A nanobody against a Campylobacter RelE/ParE family toxin

The target was a RelE/ParE family toxin from Campylobacter, or possibly one domain of it.

Target sequence: MVIRRTARFNLELKAVFDFIAKDSPSRAQGFISKLLDAVELLSDNPRLGRAITDDKRELIAKGYVIPYLIDKDAIKLLGIYKANEWEA

Starting nanobody, numbered sequentially: DVQLVESGGGLVQAGGSLRLSCAASGFTFSDYLMYWGRQAPGKGREWVSGIDDDGSDTAYASSVKGRFTISRDNAKNTLYLQMNNLKPEDTALYYCAKDSVPIDSTSTKNFFDYWGQGTQVTVSS

Folding the sequences together gives this model.
């Protein structure tokens, strides 16, 4: 399946990069690369994330939650946010 | 060569408005997601807004949502940021950025390719 990014996902991904890059730009690049590698697994494993609705799922990777839609032949990435931000 | 040239910055009073422009060349502008970011003195850079290739999908940082509007004119290879109700905390160097890959790419390559040099926005209280 094809993975498609939204402006929301990309903007939020850039915010993750900047957060880590305050400490180490090289660690930020490595982290984003590994995060996107995990996202790429959805191409062959579209049901890898947990189901939220009939067509919406969430991938949890590297401490972040990535909501996505399965829409025909495409996976649409909807955003990215910290997994533990809402534990309480 | 890829070039991104920002303009439209300046000094403005709080509550005022500015419109930033970014002239793009050296790549097929209509194939890429485009972004505005900013960096205030003594702070890390902050992503402000993004827009998809045809302008139908936009996103904003929570700090500017409802006040800023991103747009693009693909016929003029130009990205815009309309900034309304400006606040002193909006004071920053504003730059446009091009994504490293076209919007339809599934690549996990390096994240950002090009940044402009920026245009200064200073909001007085």
């Amino acid at each position: 399946m094809v993975i498609r990014r939204t402006a929301r996902f990309n903007l939020e991904l850039k915010a993750v990069f900047d957060f880590i890059a305050k400490d180490s730009p090289s660690r930020a690049q490595g982290f984003i690369s590994k995060l996107l590698d995990a996202v790429e697994l959805l191409s062959d494993n579209p049901r890898l994330g947990r189901a939220i609705t009939d067509d919406k799922r969430e991938l949890i990777a590297k401490g972040y939650v990535i909501p996505y839609l399965i829409d025909k032949d495409a996976i649409k990435l909807l955003g990215i946010y910290k997994a533990n931000e809402w534990e309480a | 060569d890829v070039q991104l040239v920002e303009s439209g910055g300046g000094l403005v009073q709080a509550g005022g408005s500015l419109r930033l422009s970014c002239a793009a060349s050296g790549f097929t502008f209509s194939d890429y997601l485009m972004y505005w970011g900013r960096q205030a003195p003594g702070k890390g850079r902050e992503w402000v807004s993004g827009i998809d290739d045809d302008g139908s999908d936009t996103a904003y940082a929570s700090s500017v949502k409802g006040r800023f509007t991103i747009s693009r004119d693909n016929a003029k290879n130009t990205l815009y940021l309309q900034m309304n109700n400006l606040k002193p905390e909006d004071t920053a160097l504003y730059y446009c950025a091009k994504d490293s890959v076209p919007i339809d790419s599934t690549s996990t390559k390096n994240f950002f390719d090009y940044w402009g040099q920026g245009t200064q926005v200073t909001v007085s209280s």

All structures and effects reported here were computed by prediction, and none was measured.

The first mutant combined T58->I in CDR2 with T106->N and N110->Q in CDR3, and its predicted hold on the target was about the same as that of the starting design, the initial reference. N106 rested against target I3, which threonine had only grazed, but binder T108 left target L36. Positions 58 and 110 were marginal to the interface before and after. The edits were not kept.

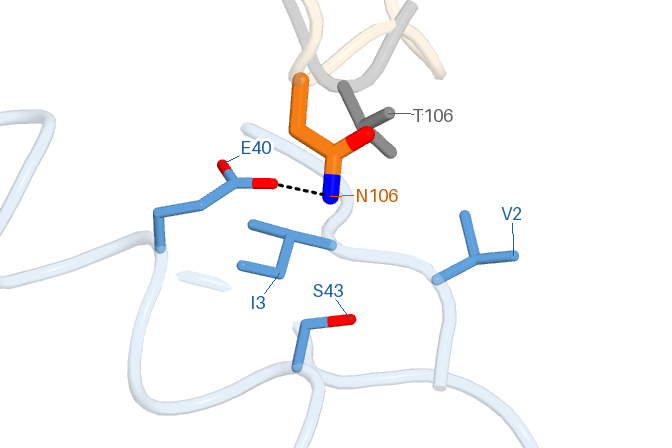
T106->N beside target I3 and E40, with the old side chain gray, the new one orange and target residues blue. Throughout, dashed lines are the polar contacts of just the one model drawn; the text counts only contacts that most of the models share.

With L33->N and Y35->T in CDR1 and D99->H in CDR3, the binder was predicted to fall far short of the reference. L33 had lain against target A7 and N10, while Y35 had hydrogen-bonded to target N10 and leaned on K14. The mutant could not be placed reliably. Small polar side chains probably covered this helix poorly, although removing the acid near target K14 may also have mattered.

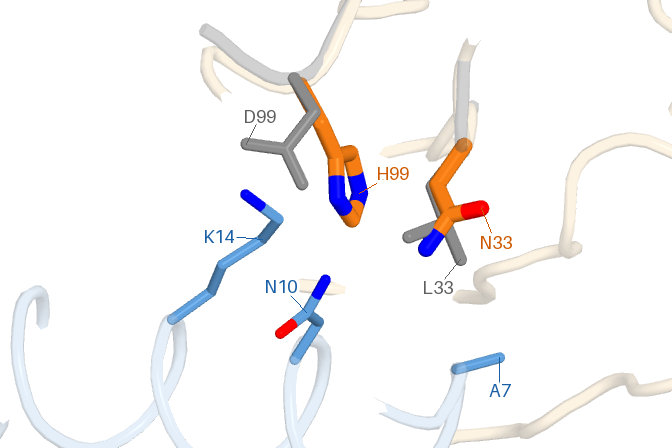
L33->N and D99->H near target A7, N10 and K14, with the mutant laid onto the earlier pose.

Incorporating G50->L and A59->Y in CDR2 sharply reduced predicted affinity. G50 had sat close to target A7 and L11, and A59 against target A7 and R8. No dependable binding mode emerged, suggesting too little room for at least one of the larger side chains.

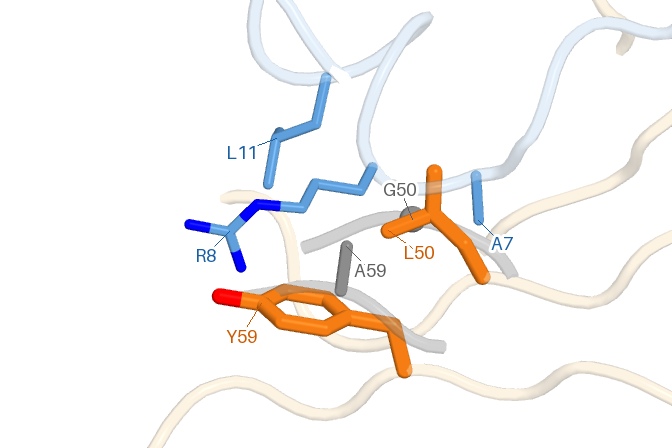
A59->Y and G50->L beside target A7, R8 and L11.

With D104->E and S107->G installed in CDR3, the mutant was modelled as a roughly equivalent binder. The longer glutamate reached target R4, the backbone of G107 hydrogen-bonded to target E40, and binder L33 picked up target T6. These additions brought no evident benefit, and the reference stood.

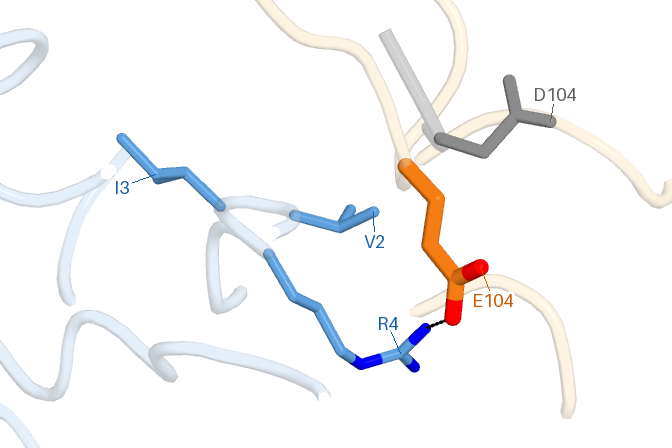
D104->E beside target V2, I3 and R4.

The CDR3 mutant carrying S100->A, T106->S and F112->N was computed to bind much like the reference. Positions 100 and 112 had no consistent partner in either form, and S106 only brushed target E40, so the interface had little to gain or lose.

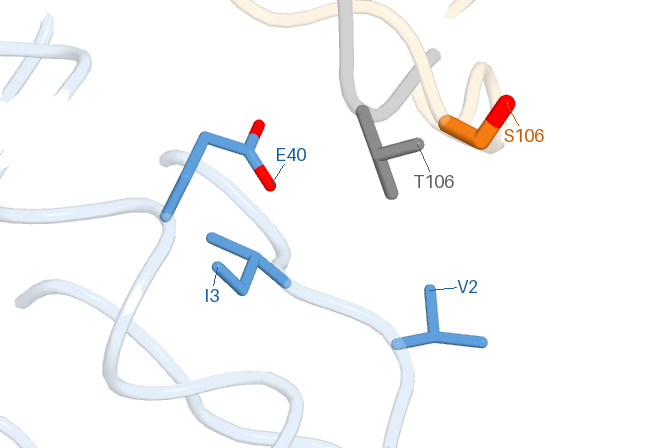
T106->S near target V2, I3 and E40.

Introduced together, T106->S and F112->H were a neutral change for predicted binding. This time the serine hydrogen-bonded to target E40, while H112 stayed uninvolved. Such a bond may gain little because both partners give up bonds to water to form it.

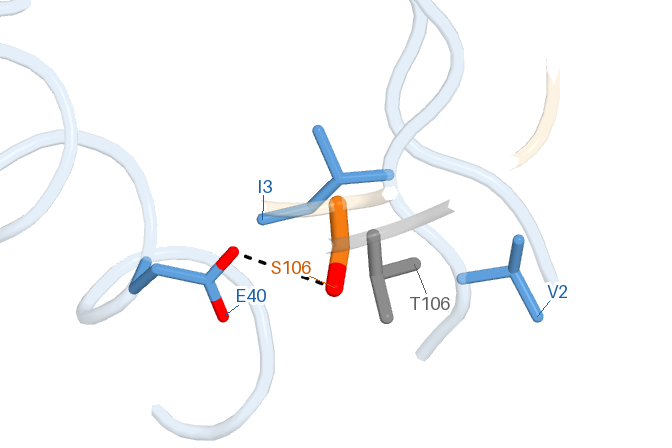
T106->S with target V2, I3 and E40.

In the mutant with D52->L and G55->R in CDR2 and K109->Y in CDR3, the predicted hold on the target was stronger. D52 had merely skimmed target A7, whereas leucine settled against both T6 and A7. Binder D57 also gained target T6, though framework R45 lost its salt bridge to target D18. A hydrophobic side chain plausibly suited this small, uncharged patch better than a carboxylate. Neither R55 nor Y109 made a lasting contact, but no edit was tested alone. All three passed into the new reference.

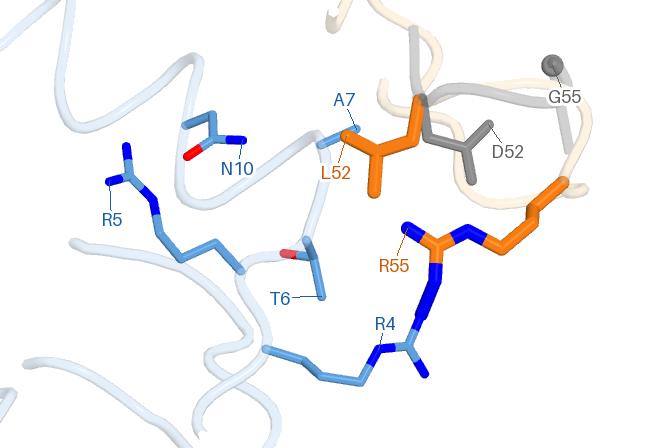
D52->L and G55->R near target R5, T6 and A7.

With S107->P and F112->G included in CDR3, the mutant was expected to outbind that reference. Serine had scarcely reached target L36, but proline nestled against target I3, R5 and L77. The backbone of binder P102 and the side chain of S105 now hydrogen-bonded to target R5, although L52 lost its recent packing. Proline may have supplied a nonpolar surface while stiffening the loop beside the target's strand. Position 112 still had no partner, though an effect of glycine on loop shape could not be excluded. Both edits were carried forward.

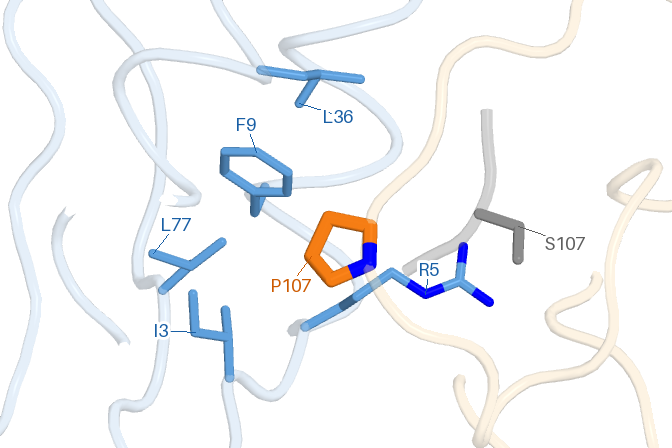
S107->P among target I3, R5, L36 and L77, with the old binder laid onto the new pose.

Incorporating G50->L in CDR2 and S105->R in CDR3 greatly lowered predicted affinity and left no credible pose. The edits removed the serine hydroxyl that bonded to target R5 and again put bulk beside target A7 and L11. Both mutants containing L50 had now fared badly, which pointed to crowding without proving it.

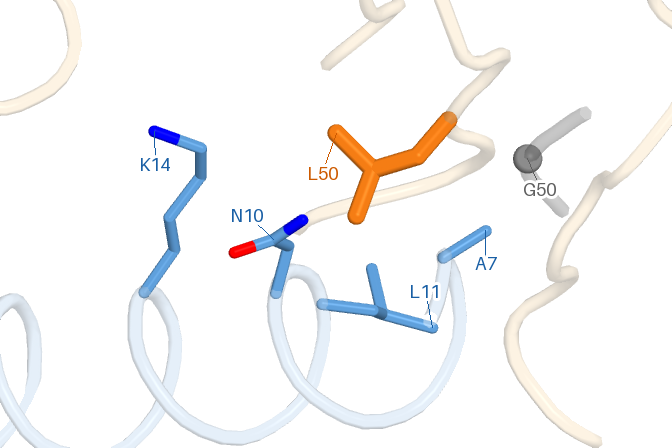
G50->L beside target A7, N10, L11 and K14.

With D57->S in CDR2 and I103->A in CDR3, the mutant was predicted to be a far inferior binder, and its placement was uncertain. D57 had rested on target T6 and hydrogen-bonded to the backbone of A7, where the helix begins. Aspartate is well suited to the exposed amides at a helix start, and serine may have been too short. I103 had only grazed target R5 but could have supported the loop.

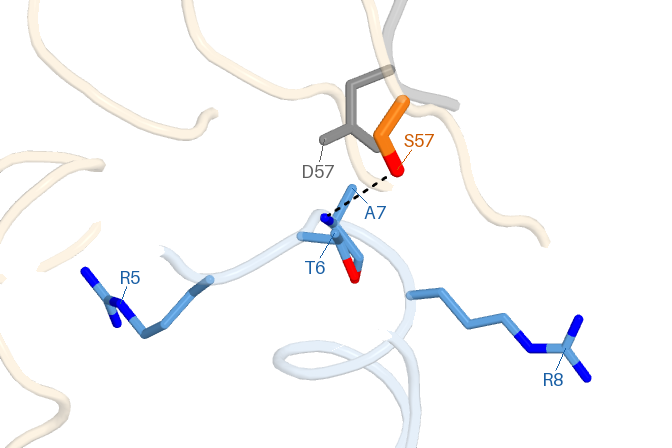
D57->S near target T6, A7 and R8.

The mutant combining D57->I with the CDR3 edits V101->E and I103->Y was computed to bind far more weakly than the reference, again without a trustworthy pose. An isoleucine side chain could not accept the backbone hydrogen bond from target A7, and the other edits added charge and bulk near target R5. Positions 57 and 103 had changed together both times, so their effects remained entangled.

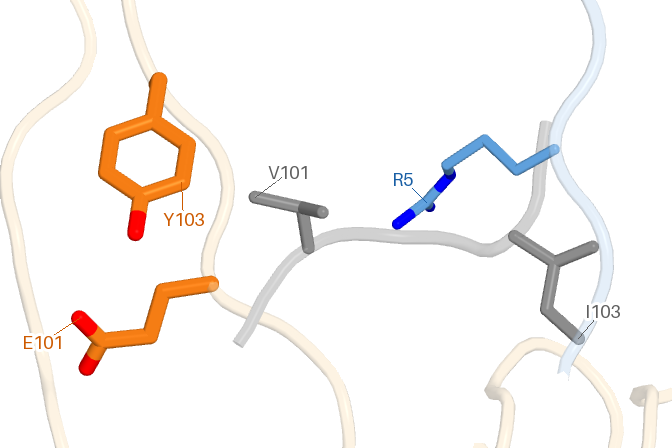
I103->Y and V101->E near target R5, with the mutant laid onto the earlier pose.

Introduced together, G50->V in CDR2 and D99->Y and V101->A in CDR3 were a severe setback for predicted binding. In the reference, D99 formed salt bridges with target R5 and K14 and a hydrogen bond with N10. Tyrosine could not replace that charge, and valine may have crowded position 50, as leucine had seemed to. No convincing complex was obtained.

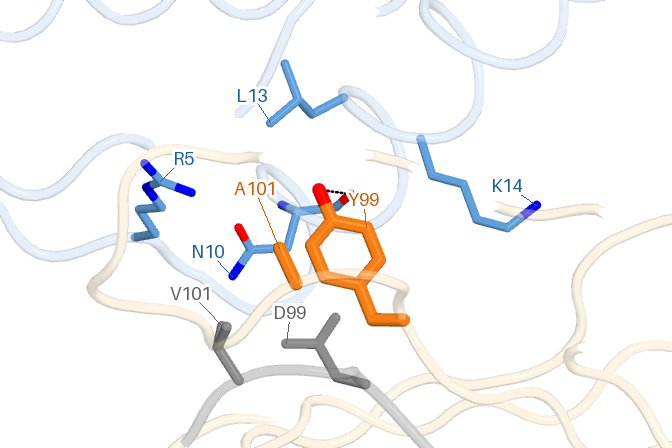
D99->Y and V101->A near target R5, N10 and K14.

In the CDR3 mutant with P107->W and D113->E, the predicted hold on the target was much weaker. Tryptophan still touched target I3, R5 and L77, and glutamate preserved the salt bridge to target K14. Binder Y109 even gained target L13 and K14, and R45 recovered target D18. However, binder P102 and S105 lost their hydrogen bonds to target R5. An altered loop shape was a possible cause, but the contacts did not fully explain so large a decline.

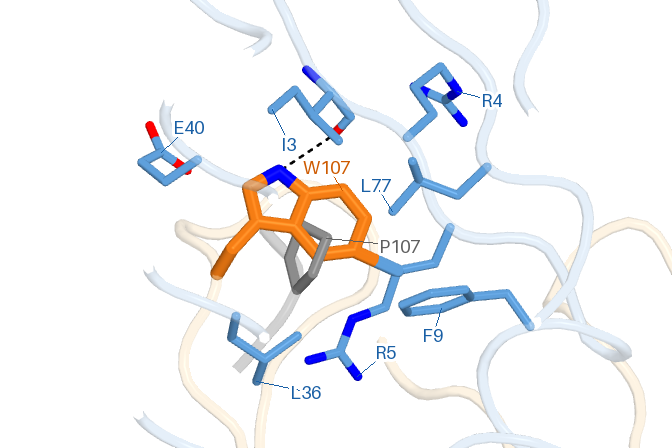
P107->W among target I3, R5, L36 and L77.

With L33->W in CDR1 and P102->Y in CDR3, the binder was expected to trail the reference by a wide margin, and it found no well-defined position. Tryptophan may have been too large for leucine's place against target A7 and N10. Alternatively, losing proline may have loosened a stretch of backbone that had bonded to target R5.

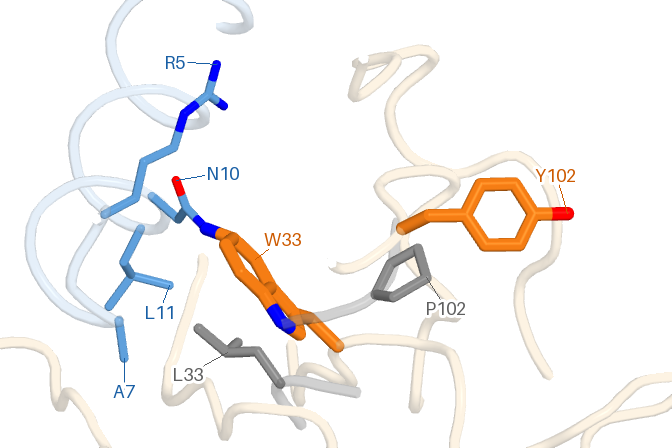
L33->W and P102->Y near target R5, A7, N10 and L11.

Incorporating S105->G, P107->S and T108->S in CDR3 reduced predicted affinity. S107 lay against target E40 instead of I3, R5 and L77, while position 108 remained peripheral. Target R5 lost its bonds to binder positions 99, 102 and 105, and target N10 its bond to D99. Packing gained by binder L52 and Y109 did not compensate, consistent with a need for an organized loop around target R5.

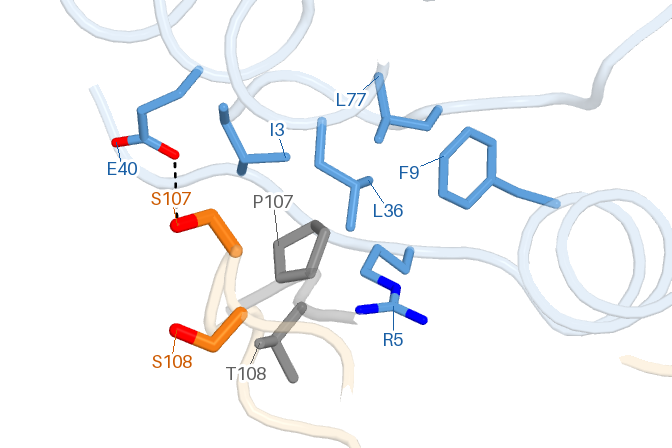
P107->S and T108->S near target I3, R5, L36 and E40.

With L33->F in CDR1 and T106->R in CDR3, the mutant was predicted to be a superior binder. Phenylalanine kept leucine's contacts with target A7 and N10 and extended to L11 and K14. T106 had lacked a steady partner, whereas arginine lay along target L36, hydrogen-bonded to the backbone of target S33 and formed a salt bridge with D37. Binder P107 gained target L13 and L36. Target R5 lost its bonds to binder D99 and P102, and S105 now held it through the backbone instead of the side chain. Broader coverage of the two helices may have outweighed those losses, though the edits' shares were unknown. Both were kept.

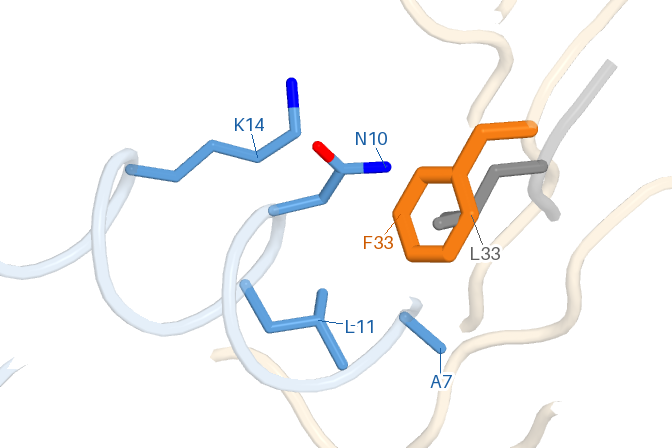
L33->F beside target A7, N10, L11 and K14.

This mutant was the best design overall, carrying L33->F, D52->L, G55->R, T106->R, S107->P, K109->Y and F112->G. It was predicted to bind far better than the starting nanobody, with moderate confidence in the modelled interface.

Final sequence: DVQLVESGGGLVQAGGSLRLSCAASGFTFSDYFMYWGRQAPGKGREWVSGILDDRSDTAYASSVKGRFTISRDNAKNTLYLQMNNLKPEDTALYYCAKDSVPIDSRPTYNFGDYWGQGTQVTVSS

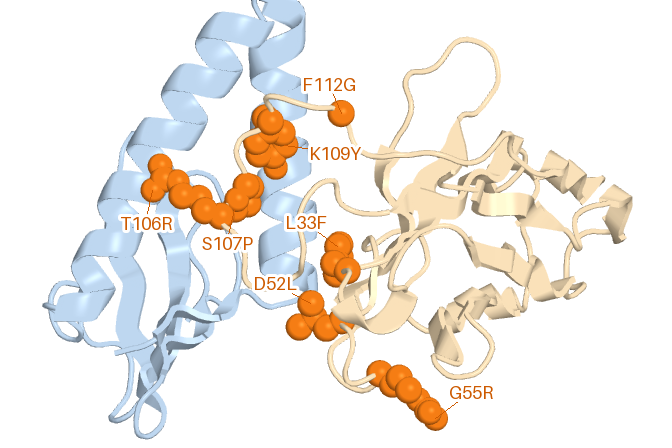
The final complex, with the target pale blue, the binder pale orange and side chains that differ from the start as orange spheres.

The predictions favored hydrophobic and aromatic cover for the target helix spanning A7 to F17, supplied by binder F33, Y35, W47, L52 and Y109. In the final model Y109 occupied the patch of target L13, K14, F17 and I32 that binder F111 had held at the start. Acids bordered this cover, with binder D57 at the helix start and D99 and D113 paired with target K14. In CDR3, the favored design had proline at 107, backbone hydrogen bonds from I103 and S105 to target R5, and a long cationic side chain at 106 reaching target D37.

The predictions disfavored mutants with bulk at binder positions 50 and 59, small polar residues at 33 and 35, tryptophan at 33 or 107, or loss of D57, D99, P102 or P107. Because edits always came in groups, each of these warnings was an inference. Extra contacts alone did not ensure better predicted binding, and mutants that gave up the loop's hydrogen bonds to target R5 without replacing them fared worse.